# Mutating a nanobody against a phosphopantetheine-binding protein

The target was the phosphopantetheine-binding protein from *Terasakiella pusilla*.

Target sequence: MTKQMTREEVTEFLFSKEWVPGVTLDESSLDKTFSEVGLDSLDLLNVIVEFEDELEIDIDINGEENISTLNNVIDLILRIQADPKIQQVG

Starting nanobody, numbered sequentially along the chain: QVQLQESGGGLVQAGGSLRLSCAASGSIFFYFSVGWYRQAPGKEREFVAGISGGGETKYADSVKGRFTISRDNDTVYLQMNSLKPEDTAVYYCAALPEDPDHPGKAYRYWGQGTQVTVSS

This is the structural model for those sequences.
Amino acid sequence: MTKQMTREEVTEFLFSKEWVPGVTLDESSLDKTFSEVGLDSLDLLNVIVEFEDELEIDIDINGEENISTLNNVIDLILRIQADPKIQQVG
Amino acid sequence: QVQLQESGGGLVQAGGSLRLSCAASGSIFFYFSVGWYRQAPGKEREFVAGISGGGETKYADSVKGRFTISRDNDTVYLQMNSLKPEDTAVYYCAALPEDPDHPGKAYRYWGQGTQVTVSS
């Protein structure tokens, strides 16, 4: 069974997690850079890993992705899960 | 092409120690973040420890005080002391190299995993 999330679900997943103690993400965070919201590159790595686990996929980024903002990450997640080569339907 | 290779796993008695290594091959970035994750059978993969490009470290509560992450050039180490049977898992490293000339572009790499088994 393929697990997929809507944009709303991806966004809510991001808002529901406490990636850094004391940092709250909301709609106003979406177009800010990671630095502006208080996240570092290790936090970004953790965000990606959590989505890989939730969606049960491997996200293979080869440097062509723009992931400067939370919206960029959401766009990436939506694109990756929709890619037929990523889908593992048995 | 950057590739990550984990090593240092194996079988150890409870209370023992292991040191895992995550080595990068290919092109090297001066500033990258590396995280160690683990997955035991039937469980979700979980964060263990990480080190940022600036050298700041983070640890999961379950390993704090027992595990130490460090970096030496292009190799990141995870020193695991006072190992417990619940630490048994496949350990993965992942890296997110930062390119200071292109801050909006990122590369993410995963290793193949190394088995750590802690017997009682």

All structures and binding effects described here were computed, not measured.

## L96→N

L96→N left the binder's predicted hold on the target looser than that of the starting design, which served as the baseline. This CDR3 leucine had rested against target S41 and L44. The mutant could not be placed reliably, but a polar amide was probably a poor substitute beside the hydrophobic L44.

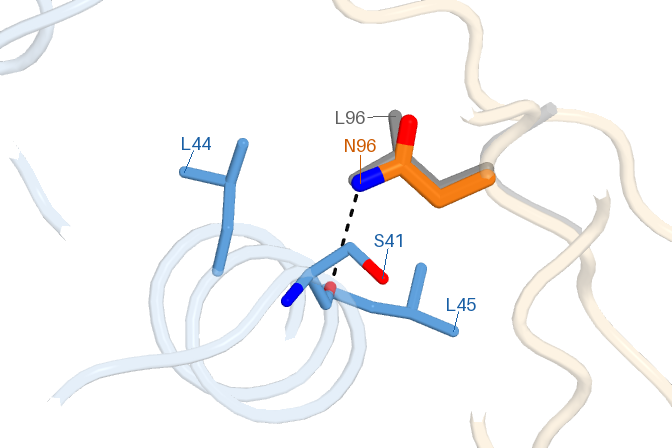
L96→N beside target S41, L44 and L45, with the old side chain gray, the new one orange and target residues blue. In every panel, a dashed line is a polar contact in that particular model; the text follows the consensus of the predictions, so the two can differ.

## G50→L

G50→L seemed to diminish predicted affinity sharply. The CDR2 glycine had only grazed target L42, and no dependable complex emerged with leucine. Light contact need not mean spare room, and the added side chain may have crowded its surroundings.

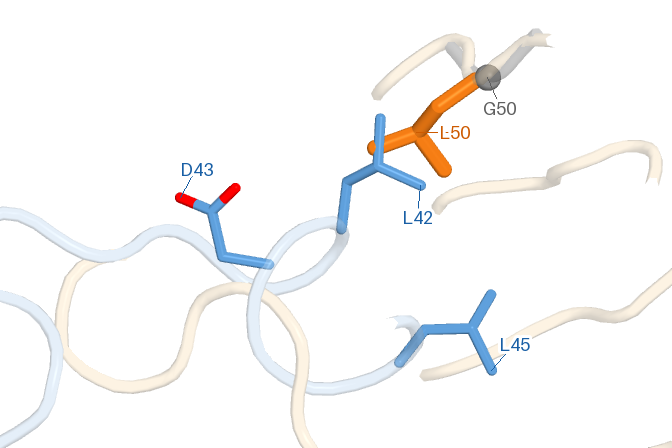
G50→L laid onto the earlier pose, with target L42, D43 and L45.

## G50→W

When G50→W was introduced into the baseline, modelled binding weakened. How this mutant sat against target L42 was uncertain. Both replacements suggested limited space, although size alone could not explain why tryptophan cost less than leucine. Glycine stayed.

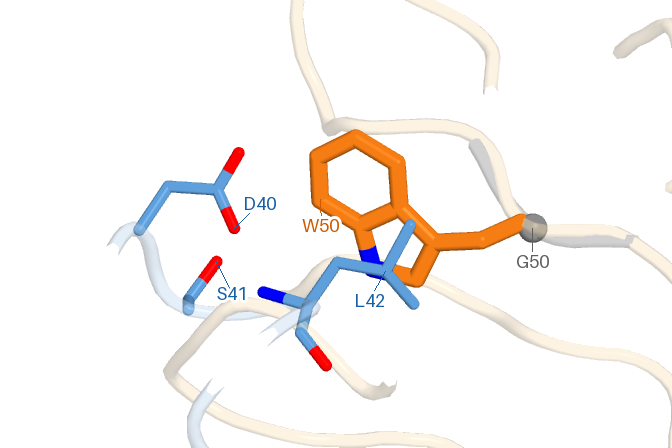
G50→W laid onto the earlier pose, with target D40, S41 and L42.

## Y107→D

Y107→D left the computed hold about as it was. The CDR3 tyrosine had lain against target G63, whereas aspartate hydrogen-bonded to that residue's backbone. Binder A106 meanwhile lost contact with target I67. Gains and losses may have cancelled, and the mutation was not kept.

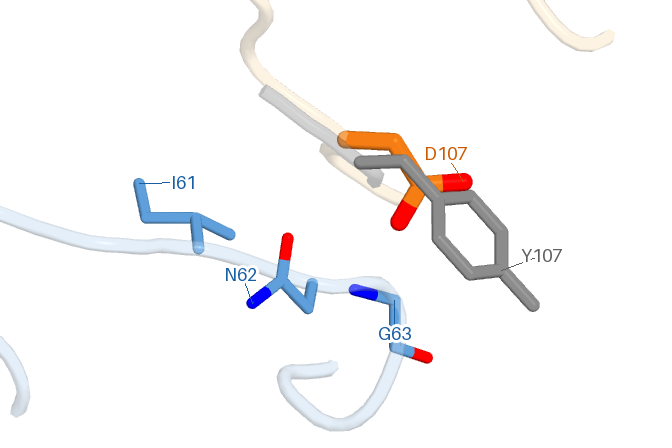
Y107→D with target I61, N62 and G63.

## L96→R

L96→R appeared to reduce the expected affinity. No trustworthy arrangement showed what replaced leucine's packing against target S41 and L44. Arginine, like asparagine, brought a polar group to a largely nonpolar patch, where shedding its water was likely costly.

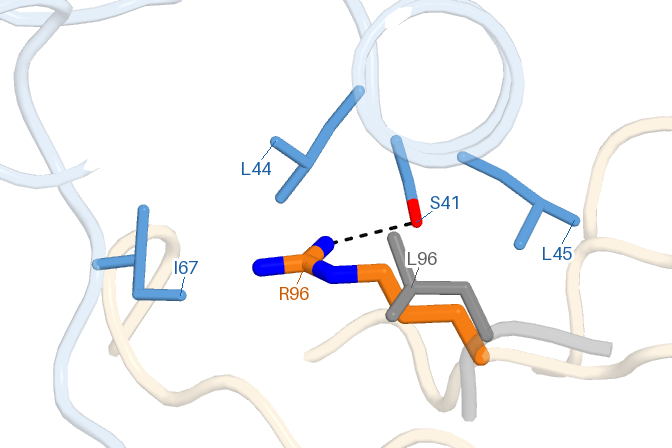
L96→R with target S41, L44, L45 and I67.

## G35→F

With G35→F in the baseline, predicted binding was greatly weakened. This CDR1 glycine had made glancing contact with target L42 and L45. The mutant's position was unresolved, but a rigid ring could plausibly have kept those leucines from settling against the binder.

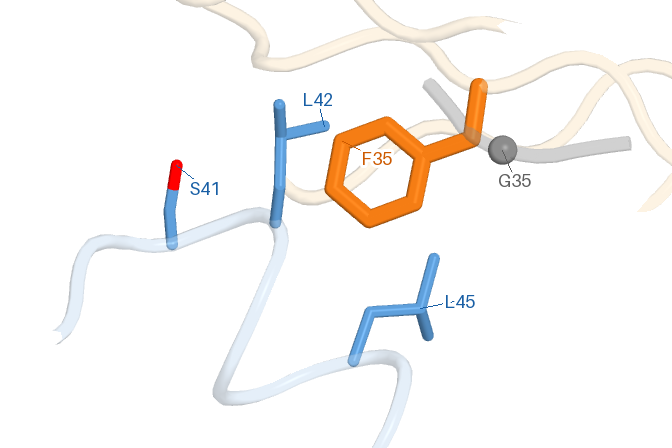
G35→F with target S41, L42 and L45.

## G35→Y

G35→Y loosened the modelled hold relative to the baseline. The penalty was smaller than for phenylalanine, and without a reliable structure the difference went unexplained. Neither ring seemed to suit the space beside target L42 and L45, so glycine remained.

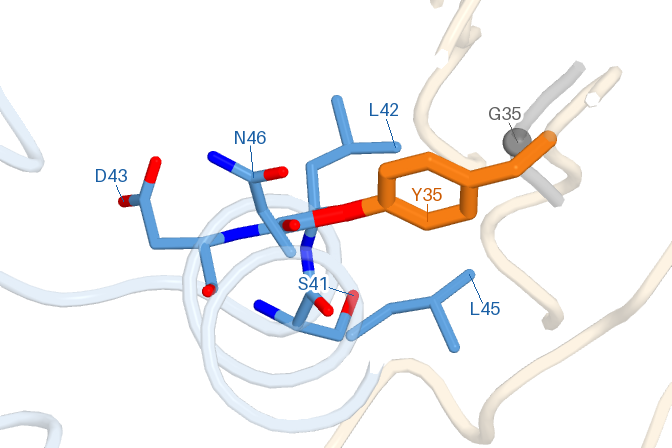
G35→Y with target S41, L42, D43, L45 and N46.

## A94→I + L96→F

A94→I + L96→F seemed to leave predicted affinity intact. In CDR3, isoleucine maintained alanine's contact with target L45, while phenylalanine retained target S41 and L44 and also reached L45 and I61.

However, the binder shifted. Its S33 lost both packing and a hydrogen bond with target S41, its K58 left target L42, and its E44 approached the similarly negative target D53 and E54. These costs may have offset the extra hydrophobic contact. Neither mutation was carried forward.

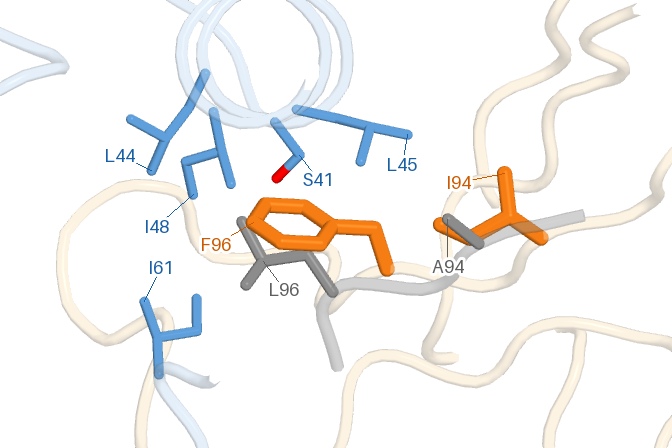
A94→I + L96→F with target S41, L44, L45, I48 and I61.

## V34→P

When V34→P entered the baseline, computed binding fell steeply. The CDR1 valine had only brushed target L42 and L45, so lost contact seemed an insufficient cause, and the mutant gave no credible complex. Proline lacks a backbone amide hydrogen and may have disrupted the local strand.

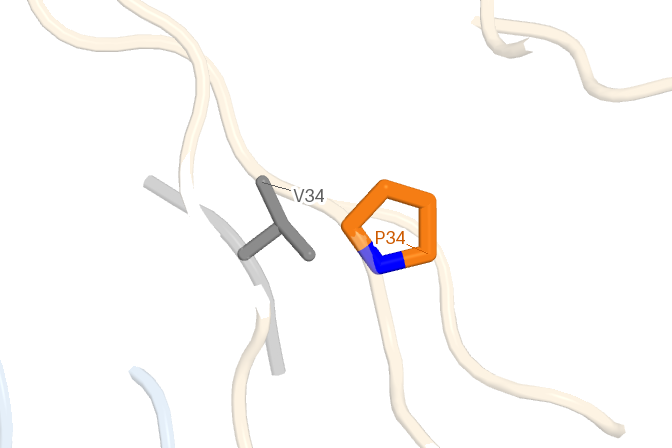
V34→P, with no target residue close enough to be drawn.

## S33→R + G35→R

S33→R + G35→R left the predicted hold far looser. Binder S33 had hydrogen-bonded to target S41 and nestled against S41 and L42, while binder G35 bordered target L42 and L45. No convincing binding geometry was found. Two long, charged side chains probably overfilled this region, although their separate effects were unknown.

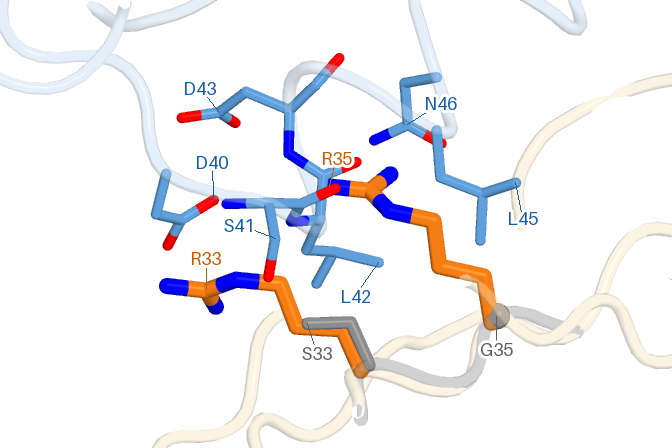
S33→R + G35→R laid onto the earlier pose, with target D40, S41, L42, D43, L45 and N46.

## G53→S

G53→S seemed to enhance modelled affinity, and this mutant became the baseline. The CDR2 glycine had made no consistent target contact, whereas serine just reached target S41. So faint a contact hardly explained the gain; serine may also have steadied the loop by restricting its backbone.

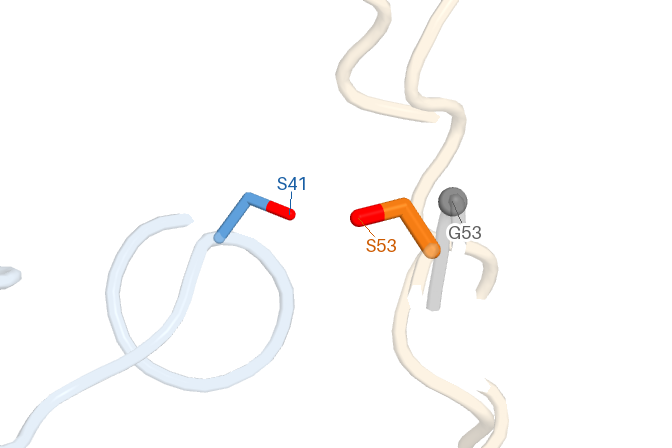
G53→S with target S41.

## Y107→K

When Y107→K was added to the new baseline, predicted binding weakened. Tyrosine had here covered target N62 and G63, but lysine kept only N62. Since aspartate had been tolerated earlier, the cause was more plausibly the positive charge or the lost G63 contact than the missing ring itself. Tyrosine was retained.

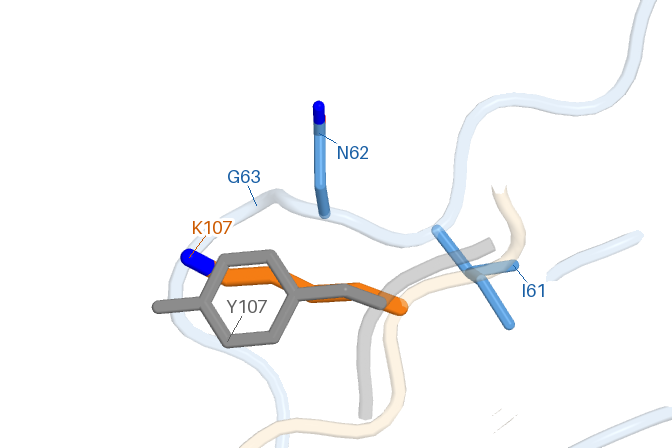
Y107→K with target I61, N62 and G63.

## V34→W

V34→W made the computed hold much looser. Of valine's marginal contacts with target L42 and L45, tryptophan preserved only the first, although binder E98 gained packing and a hydrogen bond with target S41. These changes did not account for the large loss. Position 34 typically faces into the nanobody fold, which tryptophan and proline may each have distorted.

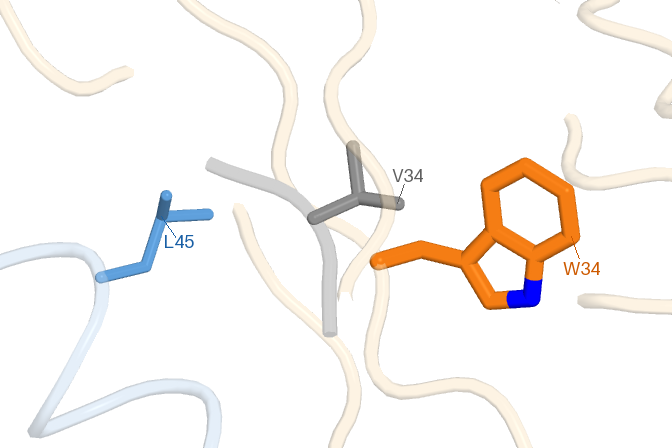
V34→W with target L45.

## K105→N

K105→N appeared to lower predicted affinity. The CDR3 lysine had skimmed target G63 and E65, while asparagine made no lasting contact. A new contact between binder P103 and target S68 did not compensate. Lysine, which was kept, may have supplied a useful attraction to the acidic E65.

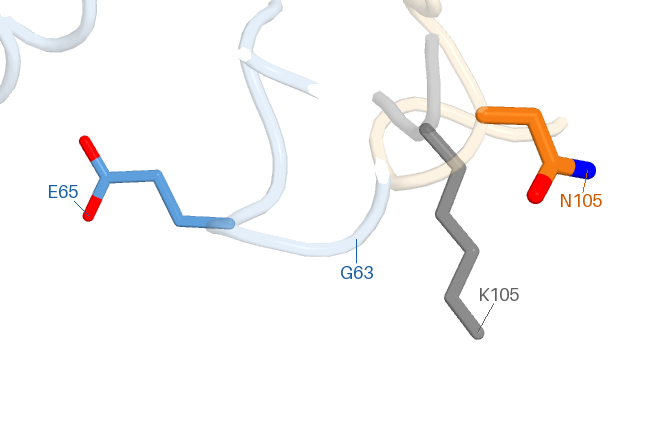
K105→N with target G63 and E65.

## A106→Y

When A106→Y was introduced, modelled binding improved. This CDR3 position kept its backbone hydrogen bond to target G63, and the new ring settled against target L44 and I67. Covering those hydrophobic side chains probably outweighed the loss of binder R108's contacts with target L45 and I61. The mutation joined G53→S in the baseline.

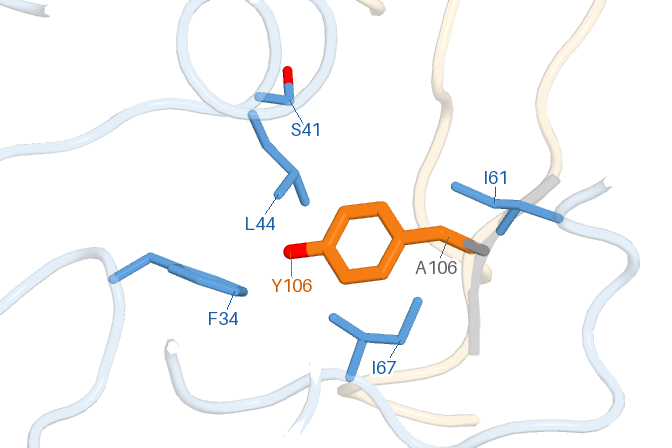
A106→Y with target F34, S41, L44, I61 and I67.

## Y107→S

Y107→S left the expected hold essentially unchanged. Tyrosine's packing against target N62 and G63 gave way to slight contacts with I61, N62 and G63, and binder L96 lost touch with target I61. As with aspartate, the ring appeared dispensable, but serine offered no advantage and was not adopted.

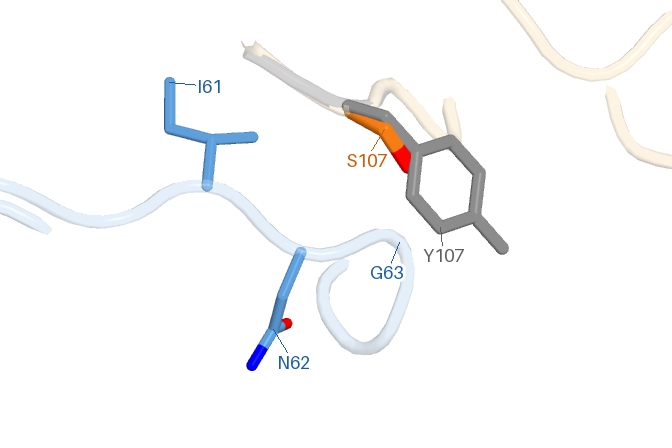
Y107→S with target I61, N62 and G63.

## S33→A + E56→T

S33→A + E56→T seemed to raise predicted affinity, and both mutations were kept. Alanine still fitted against target S41 and L42 but gave up serine's hydrogen bond to S41, which now bonded with binder S53 instead. In CDR2, threonine removed a negative charge near target D40 and touched that residue only lightly.

Elsewhere, binder R108 regained target I61, binder L96 lost it, and binder R45 lost its salt bridge to target E52. Relief of charge repulsion and the rearranged hydrogen bonds were both plausible benefits, but neither mutation was tested alone.

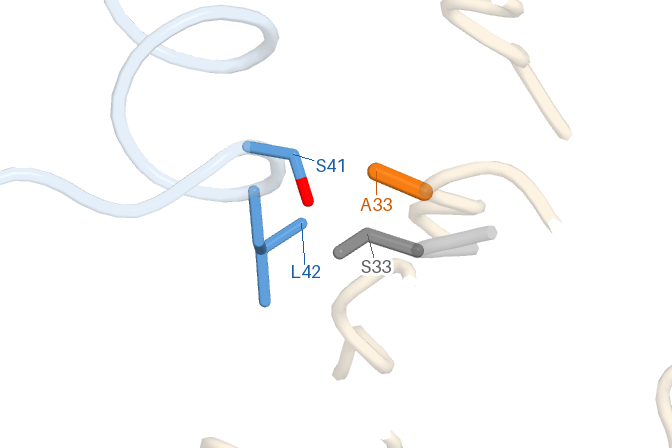
S33→A with target S41 and L42.

## S33→A + G53→S + E56→T + A106→Y

The best design combined these four mutations. It was predicted to bind far better than the starting nanobody, with moderate confidence in its modelled interface.

Final sequence: QVQLQESGGGLVQAGGSLRLSCAASGSIFFYFAVGWYRQAPGKEREFVAGISSGGTTKYADSVKGRFTISRDNDTVYLQMNSLKPEDTAVYYCAALPEDPDHPGKYYRYWGQGTQVTVSS

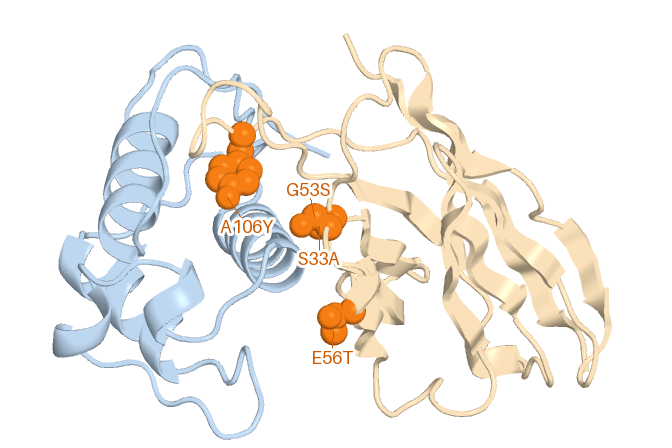
The whole final complex, with the target pale blue, the binder pale orange and side chains that differ from the start as orange spheres.

## What the predictions favored

The predictions favored hydrophobic cover for target L42, L44, L45, V49 and I67. Binder A94, L96 and Y106 supplied it from CDR3, alongside the framework aromatics Y37, F47 and W110. Position 96 suited a nonpolar side chain, and position 106 rewarded tyrosine over alanine. Near target S41, the preferred combination was small: alanine at binder position 33 and a hydrogen-bonding serine at 53.

Around this patch, the target's acidic residues were met by positive charges. Binder K58 paired with target D43, binder R45 with target D53, and binder R108 with target E52 and D58. The favored design also kept lysine at 105 and had a neutral residue at 56. Backbone hydrogen bonds tied binder G104, Y106 and R108 to target I67, G63 and I61, respectively.

The predictions argued against bulky replacements for binder G35 and G50, proline or tryptophan at V34, and asparagine or arginine at L96. Binder position 107 was more permissive, accepting aspartate or serine, but lysine there was best avoided.